User: A glutamate on one helix of my target sits right against the first heavy-chain loop of an antibody Fv. The target is a DUF7674 domain-containing protein from Leucobacter viscericola.

Target sequence: MENNFSPTTPEDNDFSAALADSVHDLTPLWEEHMNDPIDEALPYIFLSDVARWAEANAVEHEDTVLQILSILNDGYLHGQGDVPNLIRVGFGESILIDTPLVPLLTGELRKWHNLDFGLTN

Starting Fv: VH: QVQLVQSGAEVKKPGSSVKVSCKASGGTFGSKEISWVRQAPGQGLEWMGGIIHLLGIRNYAQKFQGRVTITADESTSTAYMELSSLRSEDTAVYYCARGGLGMGLLEFWGQGTLVTVSS VL: DIVMTQSPDSLAVSLGERATINCKSSQSLLLKMIQENLLAWYQQKPGQPPKLLIYWASRRASGVPDRFSGSGSGTDFTLTISSLQAEDVAVYYCQQDYSRPLTFGQGTKVEIK

The two are predicted to dock like this:
């Protein structure tokens, strides 16, 4: 019997939507996510997709990626309920090691990246 | 550091089942897909399936559907692959590998588990 | 399922020379959302698990020497080893990460001539 946690909470949905509203370049990604025919759109999948987008755009769109990272760090520190876990697990643990995105990480996102990959601060 | 450590080699008879374990350390268990990939002697790599435990997602290659079961135990940070109704052509090295959440980049690999099916 | 086809099946190259391996997918691997081709390359030495070399067709994974490069888009991809070293003797696999099931090319064995 698998151990399912609920991947959808009101605060995770609200944070994800707010992130997409705040960062225009994420609107197409958010719309594609919400139009997925699977009944259970998962905020953790969306944050994983945001991580993929940030990896792809860390060089060409650094300012936008830094904006995303600022919102995520703030959400980790001040988010309610599951939001800090959504950010750490959905986004932070989706980041690959030694990519162009990694040097841009600061604060809590940098700390968790280092812990997830066994790196020292 | 992320590590995947697999259970030891097994010798099995045709018609039996095998259950290979993959203990993960480093990072959050179950947040990323653990895939199972096998390699028959002298042959290429064949993806069997994977699990994203925290999301309750399991994927199986059609070839193995009905014979393979992939599970996980969060309390021990261990994933399992069970293959039933073994045949001699199931003789292979079985690898577990870890990707990112929803991504199939197999960044970290276990050491492999040789399963030999012979009468 | 996406079929991945590599060529050649084996390749003998002199030390310091260029090795070129081709990979073709039965459908486009371009994920338009991020404008990246979801194609990876792995190196496997005898008795070892595979090691990720290249992801998204052209990006080198951590610790991979500069002599390894990937290129291509859509359905046609290439792994190039610009100056073959003795430690590069291995089997190389392409793999698509576009959809499940994940599928690999049949492998290309690279040897020293």
């Amino acid at each position: 019997m698998e151990n399912n946690f609920s991947p959808t909470t009101p605060e995770d949905n609200d944070f994800s939507a707010a992130l997409a509203d705040s960062v225009h370049d994420l609107t197409p990604l958010w719309e594609e996510h919400m139009n997925d025919p699977i009944d259970e759109a998962l905020p953790y999948i969306f944050l994983s997709d945001v991580a993929r987008w940030a990896e792809a755009n860390a060089v060409e769109h650094e300012d936008t990626v830094l904006q995303i990272l600022s919102i995520l760090n703030d959400g980790y520190l001040h988010g309610q309920g599951d939001v800090p876990n959504l950010i750490r697990v959905g986004f932070g643990e989706s980041i690959l090691i030694d990519t162009p995105l990694v040097p841009l990480l600061t604060g809590e996102l940098r700390k968790w990246h280092n812990l997830d990959f066994g790196l020292t601060n | 550091q992320v590590q995947l450590v697999q259970s030891g080699a097994e010798v099995k008879k045709p018609g039996s089942s095998v259950k290979v374990s993959c203990k993960a350390s480093g990072g959050t268990f179950g947040s990323k897909e653990i895939s199972w990939v096998r390699q028959a002697p002298g042959q290429g790599l064949e993806w069997m399936g994977g699990i994203i435990h925290l999301l309750g997602i399991r994927n199986y290659a059609q070839k193995f559907q009905g014979r393979v079961t992939i599970t996980a135990d969060e309390s021990t940070s261990t994933a399992y692959m069970e293959l039933s109704s073994l045949r001699s052509e199931d003789t292979a090295v079985y690898y577990c590998a870890r990707g990112g959440l929803g991504m199939g980049l197999l960044e970290f690999w276990g050491q492999g588990t040789l399963v030999t099916v012979s009468s | 399922d996406i079929v991945m086809t590599q060529s050649p099946d084996s390749l003998a190259v002199s030390l310091g020379e260029r090795a070129t391996i081709n990979c073709k997918s039965s459908q486009s691997l371009l994920l338009k959302m991020i404008q990246e081709n979801l194609l990876a390359w792995y190196q496997q030495k005898p008795g070892q698990p595979p090691k990720l070399l290249i992801y998204w067709a052209s990006r080198r994974a951590s610790g991979v020497p500069d002599r390894f490069s990937g290129s291509g888009s859509g359905t046609d991809f290439t792994l190039t080893i610009s100056s073959l070293q003795a430690e590069d003797v291995a089997v190389y696999y392409c793999q698509q990460d576009y959809s499940r099931p994940l599928t690999f090319g049949q492998g290309t064995k690279v040897e020293i001539k």

How do the two fit together?

Reply: That glutamate is target E93, hydrogen-bonded by heavy-chain T28, S31 and K32. Heavy-chain CDR-H3 lies across target Y44, S48, R52 and L96, while the light chain covers target R52, A56, L96 and their neighbors. Numbering runs sequentially along each chain, without an antibody scheme. All structures and binding effects here are predicted by computer, and none is measured in a laboratory.

User: What does heavy-chain G100P do?

Reply: It is expected to enhance affinity greatly. The glycine, in CDR-H3, has no stable contact, whereas proline rests against target S94 and L96. Its ring probably both fills space and stiffens the loop. Heavy-chain T28 also gains contact with target W112 and a backbone hydrogen bond to D116, though heavy-chain L101 stops packing against target Y44 and S48. This mutant becomes the current lead.

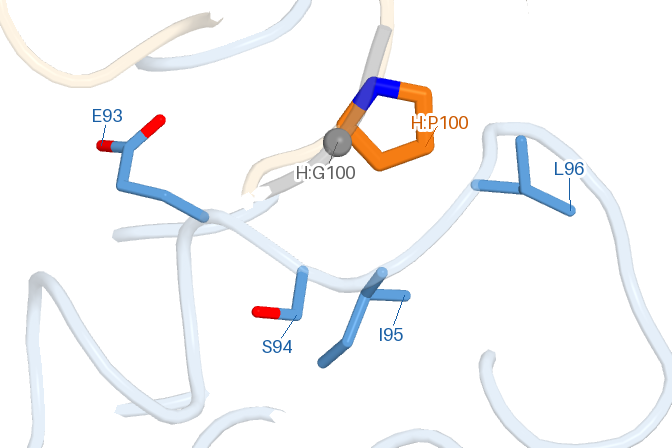
Heavy-chain G100P near target E93, S94, I95 and L96, with the old side chain in gray, the new one in orange and target residues in blue. Here and below, any dashes link polar atoms that lie close in one sampled model; only those that persist from model to model count as bonds in the text.

User: And heavy-chain M103D, further along that loop?

Reply: Predicted affinity is essentially unchanged. Methionine lies against target R52, and the shorter aspartate hardly reaches it. The charges are complementary, but no salt bridge forms in this mutant. The current lead stays as it is.

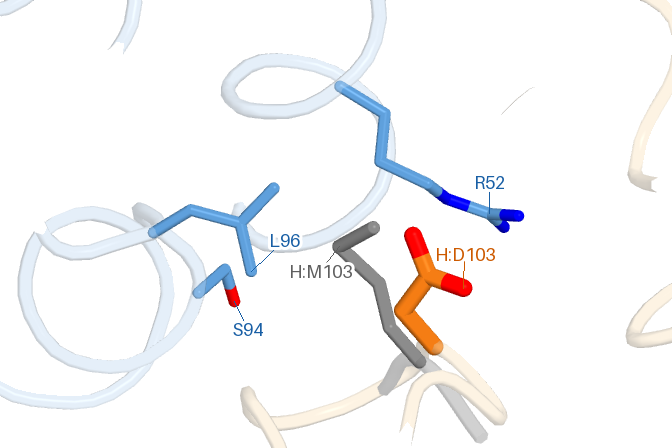
Heavy-chain M103D with target R52, S94 and L96.

User: What about heavy-chain T28N in CDR-H1?

Reply: The mutant is about as likely to bind as the current lead, by the model. Like threonine, asparagine touches target W112 and hydrogen-bonds to D116, although the packing and the backbone-to-backbone bond with D116 disappear. One small polar residue seems able to stand in for another here, and the edit is not kept.

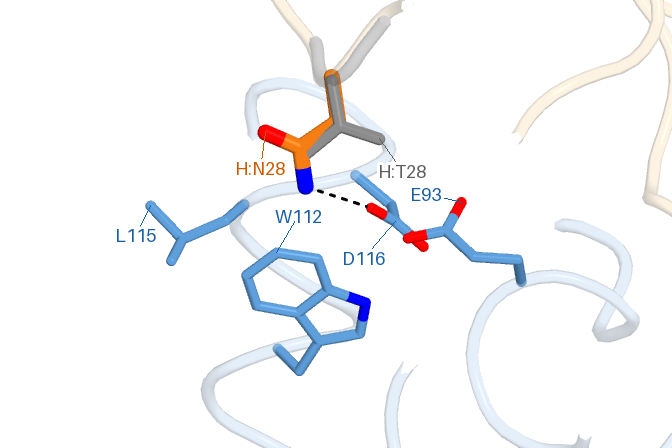
Heavy-chain T28N with target E93, W112, L115 and D116.

User: How does heavy-chain P100W fare?

Reply: It is expected to reduce affinity sharply. Tryptophan keeps proline's contacts with target S94 and L96, adds F117 and hydrogen-bonds to the I95 backbone. However, heavy-chain G26 and T28 lose their backbone-to-backbone bonds with target G118 and D116. The bulky ring may displace CDR-H1, and proline's constraint on CDR-H3 is gone. Proline stays.

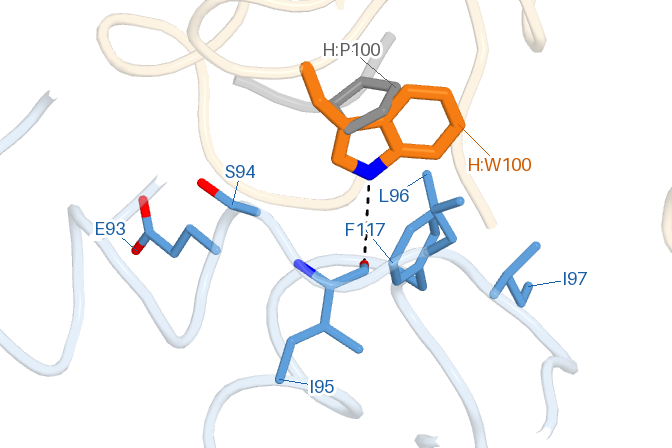
Heavy-chain P100W with target E93, S94, I95, L96, I97 and F117.

User: What happens with light-chain L38Q?

Reply: No real change in affinity is expected. Leucine and glutamine both only graze target R52, so this CDR-L1 position appears peripheral. Heavy-chain G102 gains a backbone hydrogen bond to target R52, while light-chain I34 loses touch with target A56. The current lead keeps its leucine.

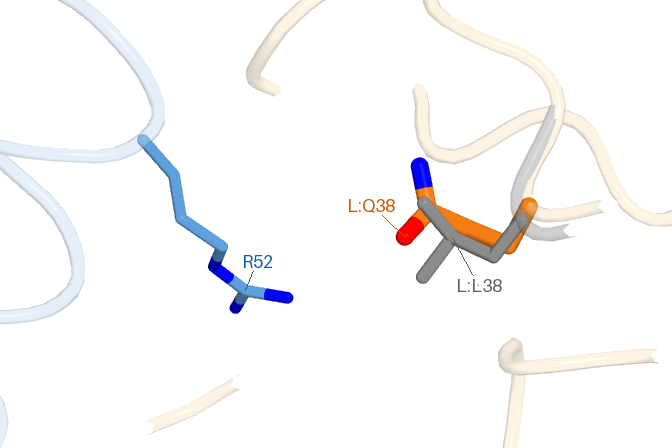
Light-chain L38Q beside target R52.

User: And heavy-chain L101F?

Reply: By the model, this mutant is more likely to bind. Leucine sits against target V89, G90 and E93. Phenylalanine gives up V89 and a backbone hydrogen bond to S48, but now packs against Y44 and S48 while keeping G90, E93 and the backbone bonds to E93 and S94. The broad ring plausibly fills the space between these helices better, even though heavy-chain K32 loses its salt bridge to target E93. This is now the current lead.

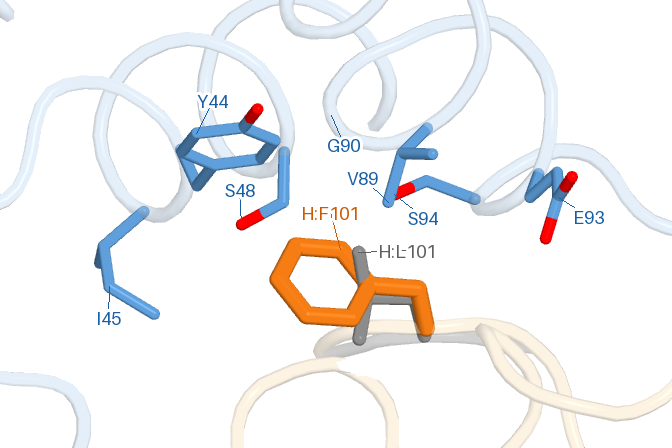
Heavy-chain L101F with target Y44, I45, S48, V89, G90, E93 and S94.

User: What does light-chain Y55L do?

Reply: A large reduction in affinity is expected. Although it is a framework residue, the tyrosine lies against target L96, which leucine scarcely reaches. Light-chain I34 also loses target A56, and small gains elsewhere do not compensate. Being hydrophobic seems insufficient here without the ring's reach, so tyrosine is retained.

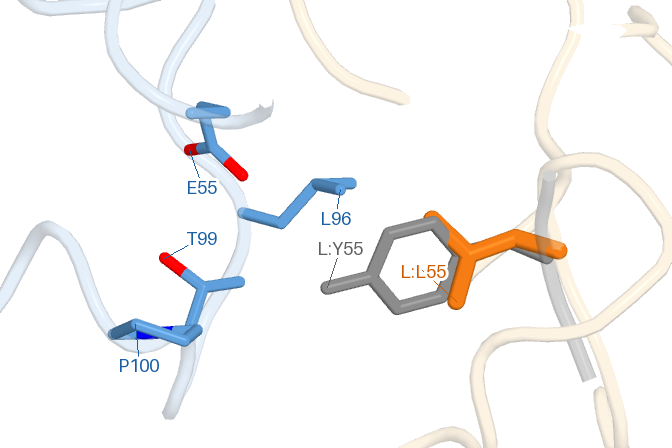
Light-chain Y55L with target E55, L96, T99 and P100.

User: What about heavy-chain F101G?

Reply: It is far less likely to bind, by the model. The ring's packing against target Y44, S48, G90 and E93 disappears, as do the backbone bonds to E93 and S94. Glycine makes only glancing contact, probably leaving a gap and a looser loop. The current lead keeps phenylalanine.

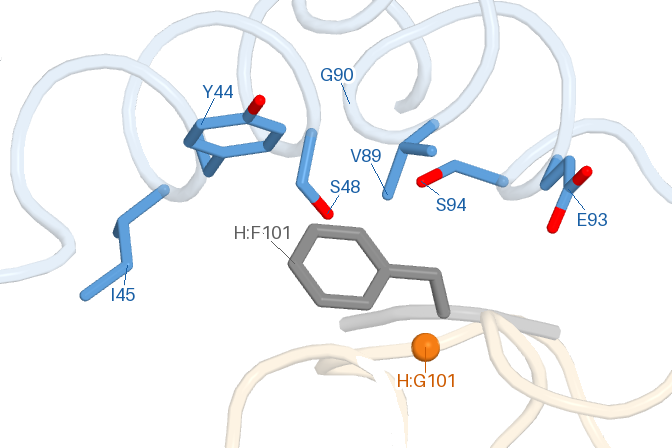
Heavy-chain F101G with target Y44, I45, S48, V89, G90, E93 and S94.

User: And heavy-chain E107Q?

Reply: This edit is expected to reduce affinity. The CDR-H3 glutamate touches target L96 and hydrogen-bonds to the backbone of I97. Glutamine keeps the L96 contact but loses the bond. A charged carboxylate is a stronger acceptor for a backbone NH than a neutral amide, which may explain the difference. Glutamate stays.

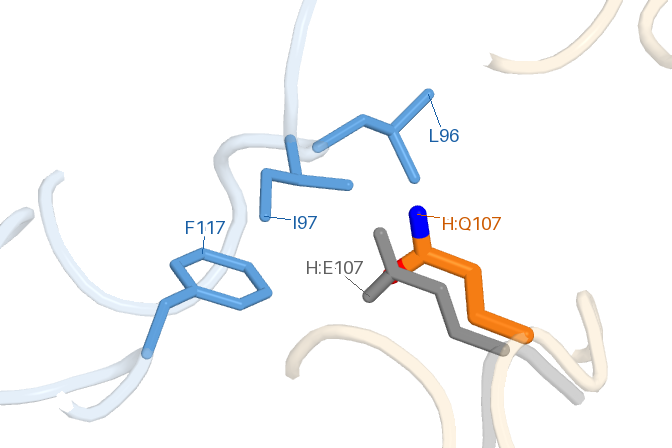
Heavy-chain E107Q with target L96, I97 and F117.

User: How does heavy-chain G102N fare?

Reply: It is expected to enhance affinity. Glycine merely brushes target R52. Asparagine rests against target S48 and hydrogen-bonds to it, while its backbone bonds to R52. Heavy-chain F101 also picks up target V89. A short amide seems well matched to the serine hydroxyl, and this mutant becomes the current lead.

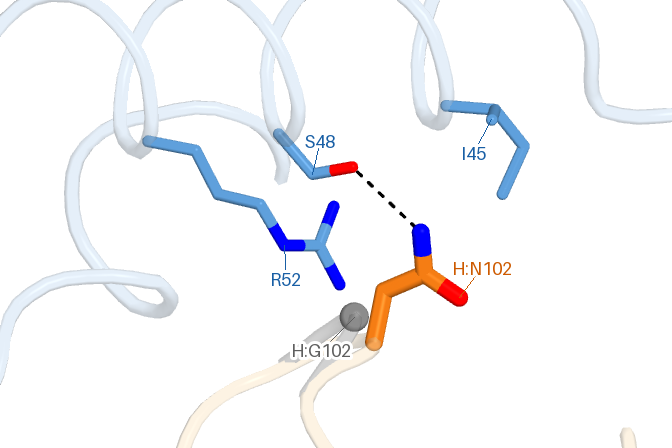
Heavy-chain G102N with target I45, S48 and R52.

User: What about heavy-chain T28E and F101S together?

Reply: The model makes this mutant much less likely to bind. Glutamate at 28 still touches target W112 and D116, but loses L115 and threonine's hydrogen bonds, and it brings negative charge to an acidic patch. Serine at 101 holds on to target E93 but loses Y44, S48, V89, G90 and the bond to S94. Either edit could be responsible, although the loss of the ring echoes heavy-chain F101G. Neither is kept.

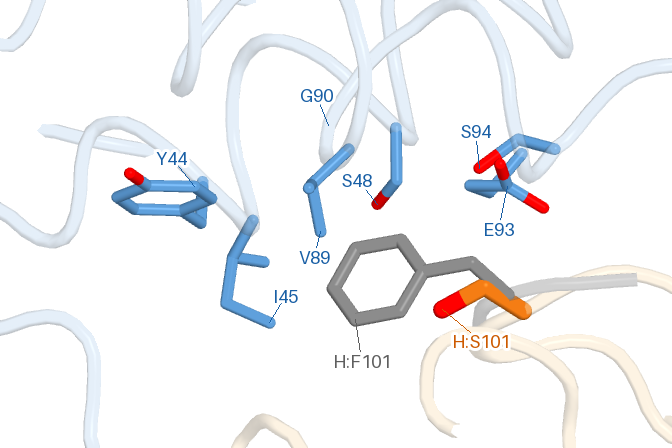
Heavy-chain F101S with target Y44, I45, S48, V89, G90, E93 and S94.

User: And heavy-chain P100E?

Reply: Affinity is expected to drop steeply. Glutamate retains target S94 and L96 and reaches F117, but its charge lands close to target D116. Heavy-chain T28 loses its hold on target L115, and heavy-chain S31 loses its backbone bond to target E93. Repulsion probably contributes, but since glycine and tryptophan also fare poorly here, proline's compact, rigid shape may be the common factor. The current lead is unchanged.

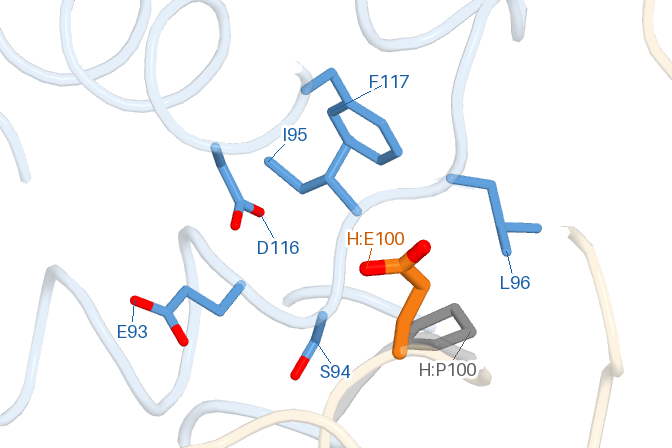
Heavy-chain P100E with target E93, S94, I95, L96, D116 and F117.

User: What do heavy-chain T28R and M103D do together?

Reply: The pair is expected to enhance affinity. Arginine trades threonine's hydrogen bonds to target D116 for salt bridges with E93 and D116, and keeps W112 and L115, despite lying near the like charge of target R88. Aspartate forms a salt bridge with target R52, which methionine only skims in the current lead. Heavy-chain Q1 and V2 also gain backbone bonds to target G118 and F117.

Both charges suit their partners, but the credit cannot be divided: T28R is never tested alone, and M103D alone makes no predicted difference in an earlier background. Both edits join the current lead.

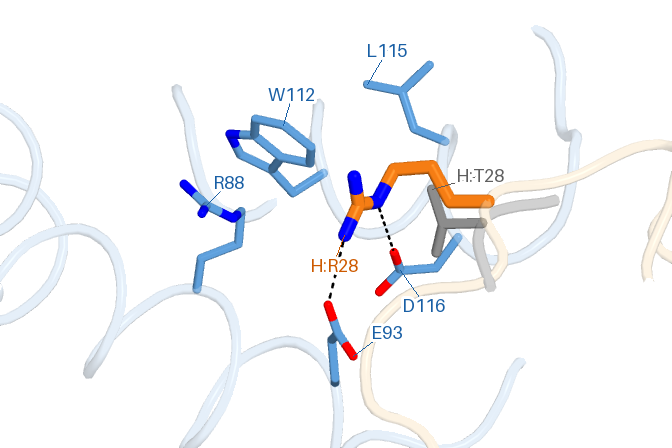
Heavy-chain T28R with target R88, E93, W112, L115 and D116.

User: What about heavy-chain F101Q?

Reply: It is far less likely to bind, by the model. Phenylalanine spans target Y44, S48, V89, G90 and E93, but the glutamine mutant has no reliably predicted binding arrangement, so its contacts cannot be described. A flexible polar side chain presumably cannot replace the ring's broad nonpolar face. The edit is not kept.

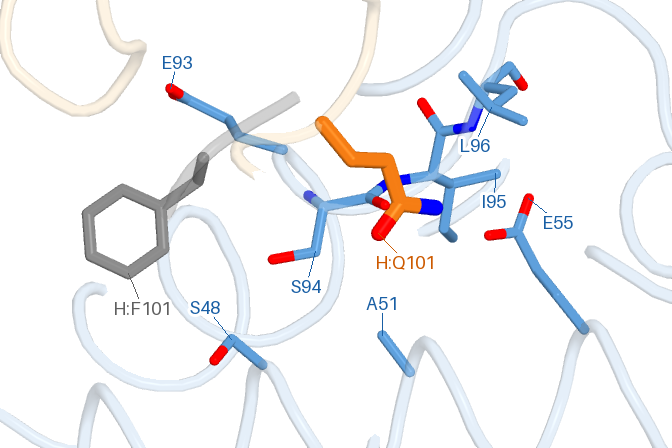
Heavy-chain F101Q, laid onto the earlier design's pose, with target S48, A51, E55, E93, S94, I95 and L96.

User: Which design is best overall?

Reply: The one carrying heavy-chain T28R, G100P, L101F, G102N and M103D, with the light chain unchanged. By the model it is far more likely to bind than the starting Fv, and its interface is predicted with confidence.

Final Fv: VH: QVQLVQSGAEVKKPGSSVKVSCKASGGRFGSKEISWVRQAPGQGLEWMGGIIHLLGIRNYAQKFQGRVTITADESTSTAYMELSSLRSEDTAVYYCARGPFNDGLLEFWGQGTLVTVSS VL: DIVMTQSPDSLAVSLGERATINCKSSQSLLLKMIQENLLAWYQQKPGQPPKLLIYWASRRASGVPDRFSGSGSGTDFTLTISSLQAEDVAVYYCQQDYSRPLTFGQGTKVEIK

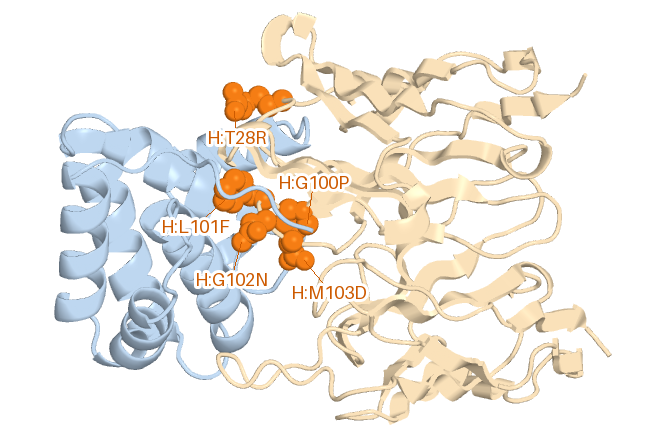
The whole final complex, with the target in pale blue, the binder in pale orange and side chains that differ from the start as orange spheres.

User: So what does this target want from a binder?

Reply: The predictions favor a CDR-H3 with compact, rigid proline at heavy-chain 100 against target S94 and L96, an aromatic ring at heavy-chain 101 between target Y44 and E93, and a short amide at heavy-chain 102 for target S48. Around target L96 and I97, they favor keeping the ring of light-chain Y55 and the carboxylate of heavy-chain E107.

They also favor complementary charges, supported only as a pair: arginine at heavy-chain 28 facing target E93 and D116, and aspartate at heavy-chain 103 facing target R52.

They argue against glycine, bulk or negative charge at heavy-chain 100, against small or polar residues at heavy-chain 101, and against trimming light-chain Y55 or neutralizing heavy-chain E107.